Biochemist: The target is the molybdopterin synthase sulfur carrier subunit from Euwallacea, with this sequence: MVVKVKLLLFARARELAGKSVDTLILPDALSCHNLLEIIVKQYSLQQIKSNILISVNQDLCHIEDHLSLSEGDEVAIIPPLSGG

The starting nanobody is: QVQLQESGGGLEQPGGSLRLSCATSGVGVDILLIGWYRQAPGKQRELVATFRGYDEIMYADFVEGRFTISRDNAKNTVYLQMNGLRPEDTAVYYCHAIVRSIITGKAGSYWGQGTQVTVSS

This is the structural model for those sequences.
Amino acid sequence: MVVKVKLLLFARARELAGKSVDTLILPDALSCHNLLEIIVKQYSLQQIKSNILISVNQDLCHIEDHLSLSEGDEVAIIPPLSGG
Amino acid sequence: QVQLQESGGGLEQPGGSLRLSCATSGVGVDILLIGWYRQAPGKQRELVATFRGYDEIMYADFVEGRFTISRDNAKNTVYLQMNGLRPEDTAVYYCHAIVRSIITGKAGSYWGQGTQVTVSS
């Protein structure tokens, strides 16, 4: 089953992706690790992959977490602060 | 630990204004995100506006230029100036922050208690 989520991209992720907001179709059940891999591939974020925090509905997603996503969920891509 | 406390909610008429405040406390942390979400009855909590770092601001589309997020770092307070209020803005407004410890590098997500905004129809 797939769901459409709202994606927020900040800072370097926004620059690399060329957009700050998008919608993305994702499996409704996946690990945080798999979520990271999908987003990195979709938006060409390989250079910042190791430094990205991901939140799902404003809760931080740890790599071992299993996620249950619903239509309209918010996923935020939060790279480290740099260059001030 | 980080604590967030909202204030400034209340009852307004359509077209009116309110200013929400979020006082933050906590030492030894970098604030990665801080801003406002809202939740109306029976709906999902949704982004209103958030700061990333000092100067990156994101507003939800429904804000349509009516709300302005700002901060006063000397007072450790984030504000949401709400103008042109509409009945659909009726919700509990929550302050939210994602912070990282400067000592351990660990990040956490924190919420305030919420403040009710009601706009009469």

Structural biologist: All structures and binding changes here are computed predictions, not experimental observations.

Biochemist: Numbering sequentially along each chain, what does Arg52 to Lys in the nanobody's CDR2 do to complex formation?

Structural biologist: It is predicted to disfavour it. Arg52 rests against the target's Phe10 and Leu81, whereas the lysine variant cannot be placed reliably. Lysine keeps the charge, so the broad, flat guanidinium group may be what it misses. The starting design remains the baseline.

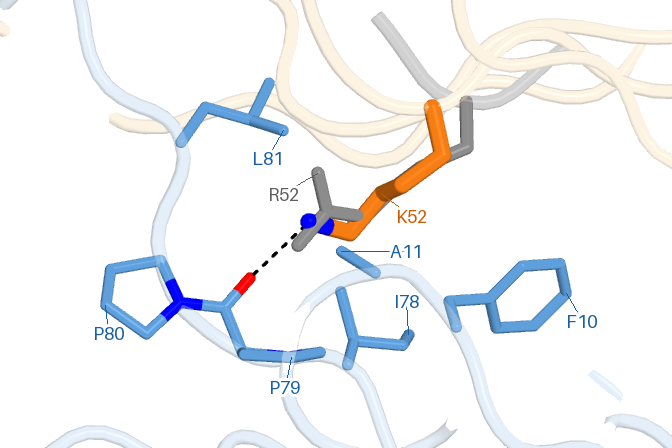
Arg52 to Lys near the target's Phe10 and Leu81, with the old side chain gray, the new one orange and target residues blue. These views use one predicted model apiece and draw its polar contacts as dashes; the discussion ignores those that don't recur across predictions.

Biochemist: Does Leu33 to Trp, in CDR1, reduce binding?

Structural biologist: Yes, it is predicted to. Leu33 sits against the target's hydrophobic Phe10 and Ile78, and with tryptophan no convincing complex emerges. The indole is probably too bulky for that space, so leucine stays.

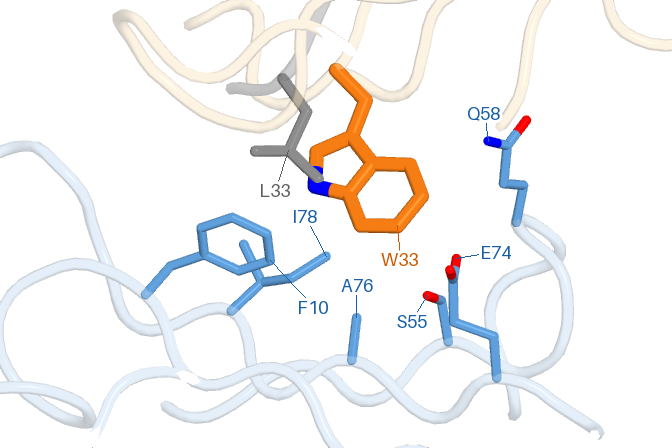
Leu33 to Trp, with the target's Phe10 and Ile78.

Biochemist: Could Leu32 to Ile, next door, weaken the interaction?

Structural biologist: Unlikely; it is expected to strengthen it. Leu32 leans on the target's Leu81, while isoleucine lightly brushes Leu53, Ile78 and Leu81. Its branching may suit that hydrophobic patch better, though such faint contacts hardly explain the gain. Ile32 enters the baseline.

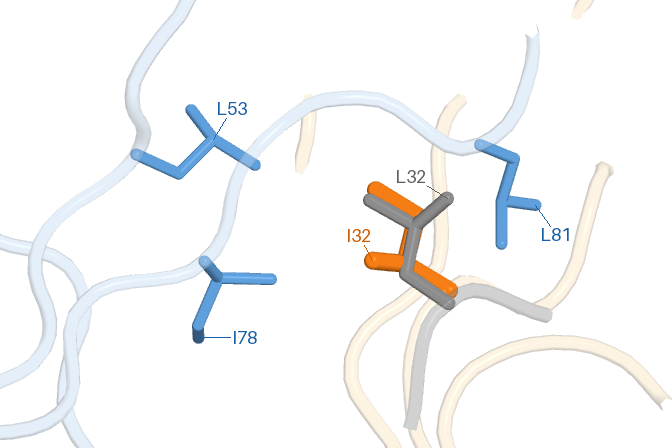
Leu32 to Ile, with the target's Leu53, Ile78 and Leu81.

Biochemist: Is Glu56 to Pro in CDR2, together with Ala107 to Ile in CDR3, an improvement or a regression?

Structural biologist: A large predicted regression, with no dependable pose. In the baseline, Glu56 lies against the target's Phe10 and Arg14, forms a salt bridge with that arginine and hydrogen-bonds to the Ala11 backbone. Ala107 meets the target's Leu53. Proline cannot supply those polar bonds, and isoleucine may crowd its site, but their effects cannot be separated. Neither is kept.

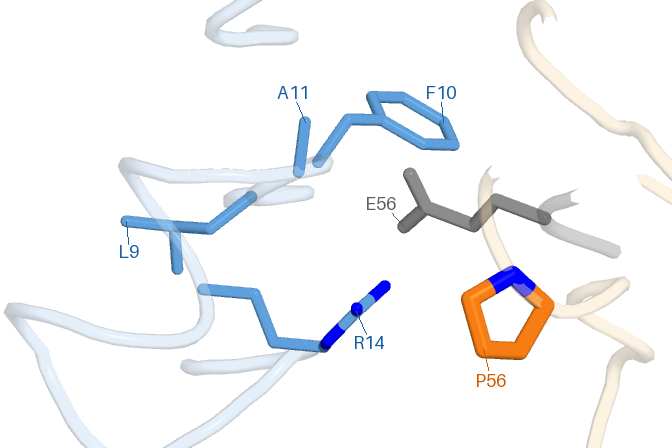
Glu56 to Pro, laid onto the earlier design's pose, with the target's Phe10, Ala11 and Arg14.

Biochemist: Is it fair to say that the Ile32 to Val variant outperforms the baseline?

Structural biologist: No, it is predicted to underperform. Valine still grazes the target's Ile78 and Leu81 but no longer reaches Leu53. The binder's Met58 picks up a contact with the target's Val21, which apparently does not compensate. Isoleucine's extra carbon seems useful, and it stays.

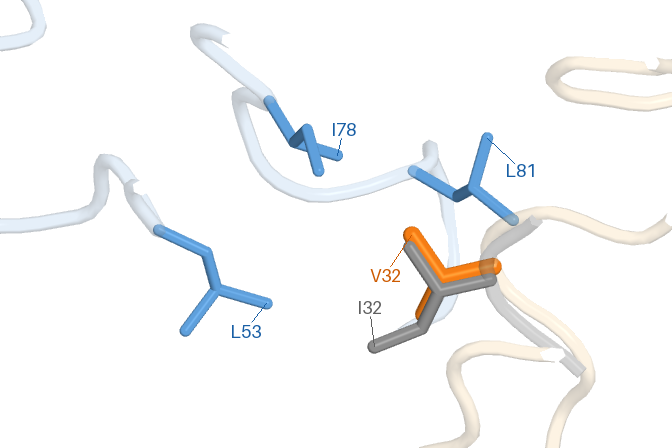
Ile32 to Val, with the target's Leu53, Ile78 and Leu81.

Biochemist: How does Ala107 to Gly affect complex formation?

Structural biologist: It is predicted to disfavour it, and the binding pose becomes uncertain. Glycine removes the methyl group that touches the target's Leu53 and may also loosen CDR3. Either could account for the loss, and alanine is retained.

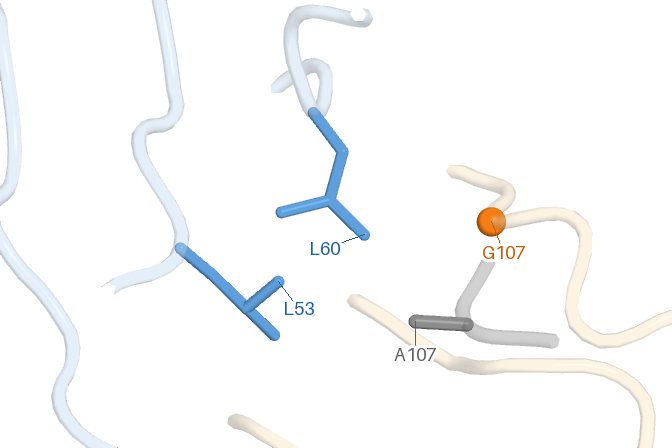
Ala107 to Gly, with the target's Leu53 and Leu60.

Biochemist: Does Glu56 to Tyr reduce binding?

Structural biologist: Yes, sharply, in the prediction. No trustworthy arrangement of the complex is found. Tyrosine is bulky and neutral, so it cannot reproduce glutamate's salt bridge to the target's Arg14. That suggests the negative charge matters here, and the baseline keeps it.

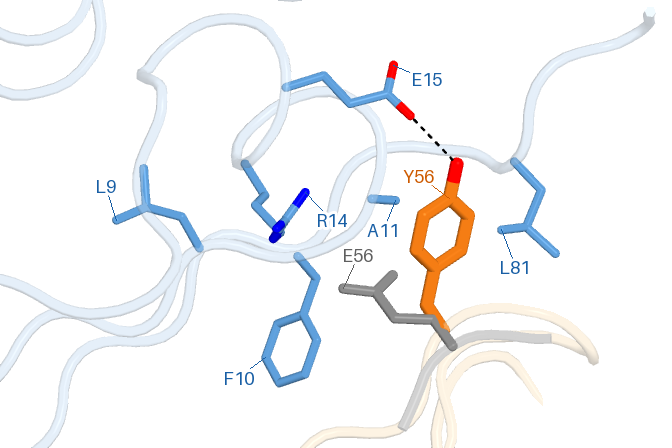
Glu56 to Tyr, with the target's Phe10, Ala11 and Arg14.

Biochemist: Could Arg52 to Pro weaken the interaction?

Structural biologist: Yes, it likely weakens it greatly. In the current baseline, Arg52 lies against the target's Phe10, Ile78 and Leu81 and hydrogen-bonds to the backbone of Pro79 and Pro80. The proline variant has no reliable pose. Its short ring presumably cannot span that surface and may distort CDR2, so it is dropped.

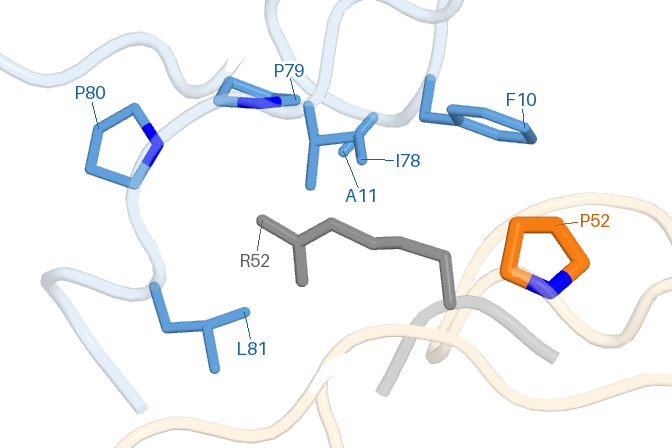
Arg52 to Pro, with the target's Phe10 and Ile78 through Leu81.

Biochemist: Is Arg52 to Met an improvement or a regression for binding?

Structural biologist: A predicted improvement. Methionine gives up the backbone hydrogen bonds, but keeps the packing with the target's Phe10, Ile78 and Leu81 and extends it to Ala11 and Pro79. I infer that this largely nonpolar site rewards hydrophobic coverage and needs no positive charge. Lysine, though similar in shape, would bring a charged tip into it. Met52 joins the baseline.

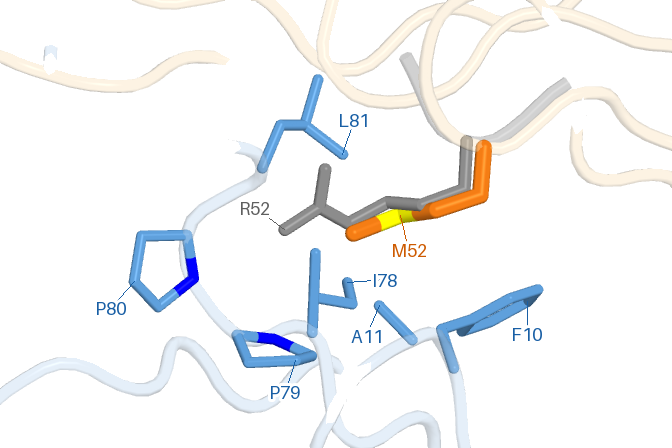
Arg52 to Met, with the target's Phe10, Ala11, Ile78, Pro79 and Leu81.

Biochemist: Does the variant combining Ile98 to Thr and Ser109 to Arg, both in CDR3, outperform the baseline?

Structural biologist: No, it is predicted to fall far short, with no credible docking. Ile98 normally contacts the target's Leu60, and Ser109 hydrogen-bonds to the backbone of the target's Gln58. Threonine offers less hydrophobic surface, and arginine may be too long to make that close bond. Either or both could be responsible, and the baseline stands.

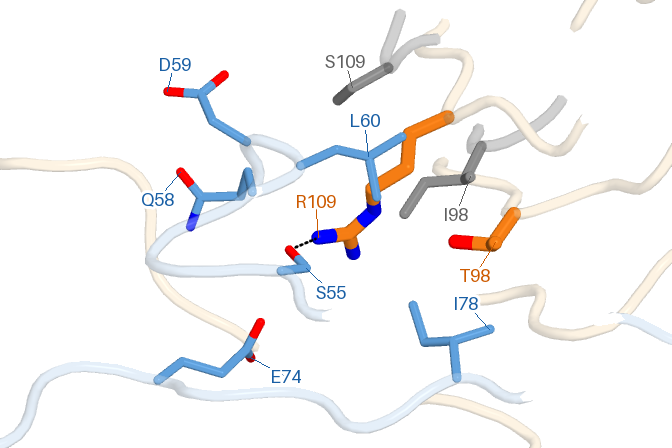
Ser109 to Arg and Ile98 to Thr, with the target's Gln58 and Leu60.

Biochemist: What is the outcome of Ile32 to Tyr for complex formation?

Structural biologist: It is predicted to be strongly disfavoured. Isoleucine's light touches on the target's Leu53, Ile78 and Leu81 give way to a complex that cannot be modelled with confidence. Light contact need not mean spare room: a large ring with a polar tip probably does not fit. Ile32 remains.

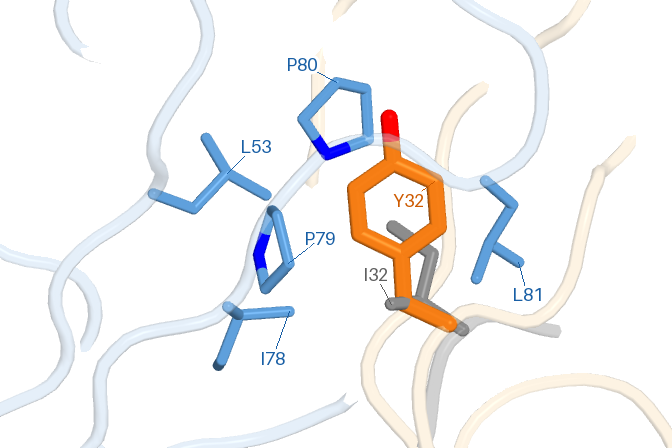
Ile32 to Tyr, with the target's Leu53, Ile78 and Leu81.

Biochemist: Does Thr50 to Pro in CDR2, paired with Gly108 to Pro in CDR3, reduce binding?

Structural biologist: Yes, the predicted drop is large, and the pose is unresolved. In the baseline, Thr50 meets the target's Phe10 and Gly108 just skims Leu60. Proline restricts the backbone and removes its amide hydrogen, so either replacement might deform the binding surface. Both are discarded.

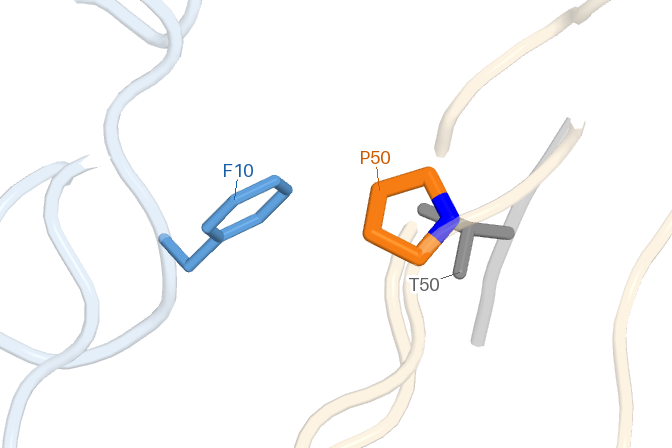
Thr50 to Pro, with the target's Phe10.

Biochemist: Could Met52 to Tyr, along with Glu56 to Asp, weaken the interaction?

Structural biologist: Unlikely; it should strengthen it greatly. Tyr52 keeps methionine's packing on the target's Phe10, Ala11, Ile78, Pro79 and Leu81, and restores the hydrogen bonds to the Pro79 and Pro80 backbone that arginine made. Asp56 loses the bond to the target's Ala11 but holds the salt bridge with Arg14. Elsewhere, the binder's Gln44 gains a hydrogen bond to the target's Glu71 backbone.

A ring tipped with a hydroxyl plausibly serves both the nonpolar surface and its backbone carbonyls. Still, neither replacement appears alone, so the credit belongs to the pair, which goes into the baseline.

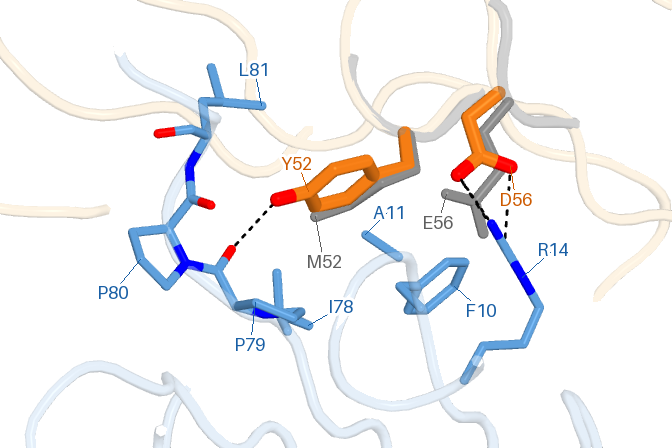
Met52 to Tyr and Glu56 to Asp, with the target's Phe10, Arg14, Pro79 and Pro80.

Biochemist: Is Ile32 to Ser, with Gly53 to Arg in CDR2, an improvement or a regression?

Structural biologist: A regression, as computed. Ile32 now packs against the target's Leu81, whereas serine only grazes Ile78 and Leu81. The binder's Arg53 presses on Leu81, which glycine hardly reaches, but Tyr52 loses its own contact there. Gln44 also loses the target's Glu71 and Gly72. Arginine may displace the tyrosine, or serine may be too small and polar; this variant cannot tell us which. Neither is carried forward.

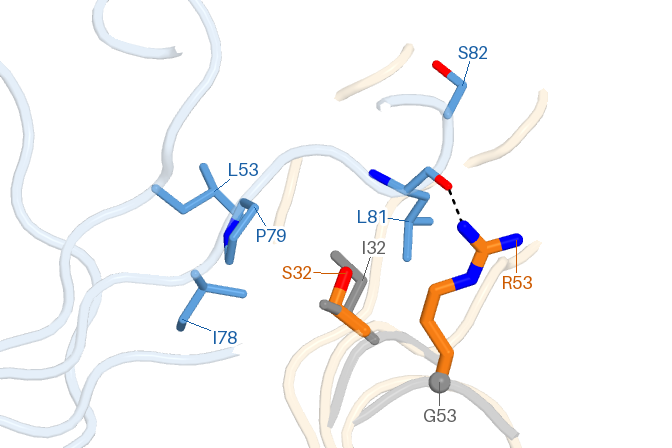
Ile32 to Ser and Gly53 to Arg, with the target's Ile78 and Leu81.

Biochemist: Would you say that Asp56 to Tyr outperforms the baseline?

Structural biologist: No, it is predicted to do far worse. Tyrosine does settle against the target's Phe10 and Arg14, but the salt bridge is gone, as is the binder's Gln44 bond to the target's Glu71. Tyrosine has now fared badly in place of both acidic residues, which suggests that packing cannot substitute for the charge pair. Asp56 stays.

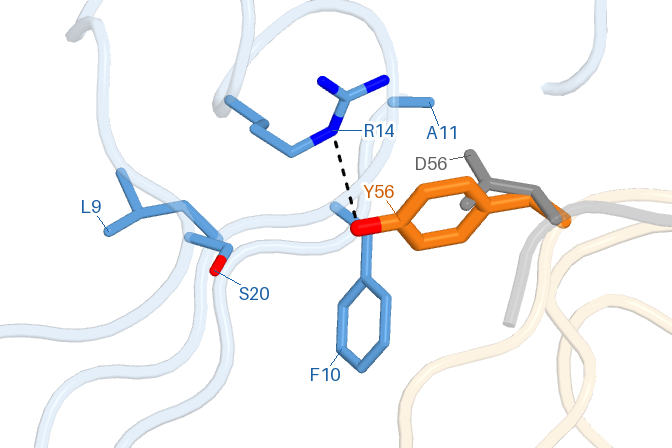
Asp56 to Tyr, with the target's Phe10 and Arg14.

Biochemist: What does Ile31 to Phe, in CDR1, do to complex formation?

Structural biologist: It is predicted to leave it about the same. Both side chains make only glancing contact with the target's Leu81, so the position probably lies too far out for a ring to help. The baseline keeps isoleucine.

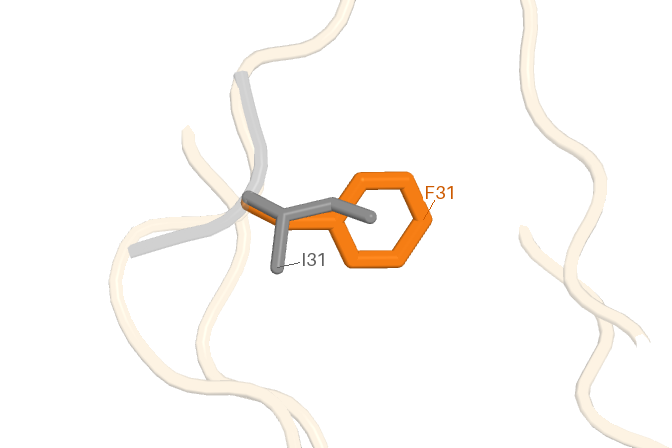
Ile31 to Phe, with no target residue close enough to be drawn.

Biochemist: Which design is best overall?

Structural biologist: The one carrying Leu32 to Ile, Arg52 to Tyr and Glu56 to Asp. It has a confidently modelled interface and is predicted to bind far better than the start. Its sequence is: QVQLQESGGGLEQPGGSLRLSCATSGVGVDIILIGWYRQAPGKQRELVATFYGYDDIMYADFVEGRFTISRDNAKNTVYLQMNGLRPEDTAVYYCHAIVRSIITGKAGSYWGQGTQVTVSS

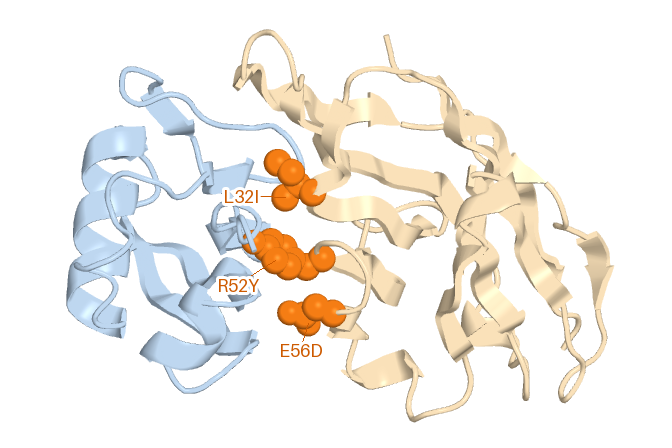
The final complex, with the target pale blue, the binder pale orange and the side chains that differ from the start as orange spheres.

Biochemist: So what does this target want from a binder?

Structural biologist: The predictions favour covering the target's hydrophobic patch around Phe10, Ile78 and Leu81 with side chains of fitting size. On the binder, that means isoleucine at 32, leucine at 33, and a large uncharged residue at 52, supported by Thr50 and Met58. The best combination pairs Tyr52, which also bonds to the target's backbone, with a short acidic residue at 56 facing the target's Arg14.

In CDR3, they favour keeping Ala107 against the target's Leu53 and, less certainly, Ile98 against Leu60 and Ser109 bonded to Gln58. The binder's Tyr37, Gln44, Arg45, His96 and Trp111 engage the target's Gln58 and its stretch from Glu71 to Glu74, though no variant tests them.

They argue against large aromatics at binder positions 32 and 33, shrinking 32 or 107, lysine at 52 and losing the negative charge at 56. Every proline variant also fares poorly, although only the one at 52 is seen in isolation.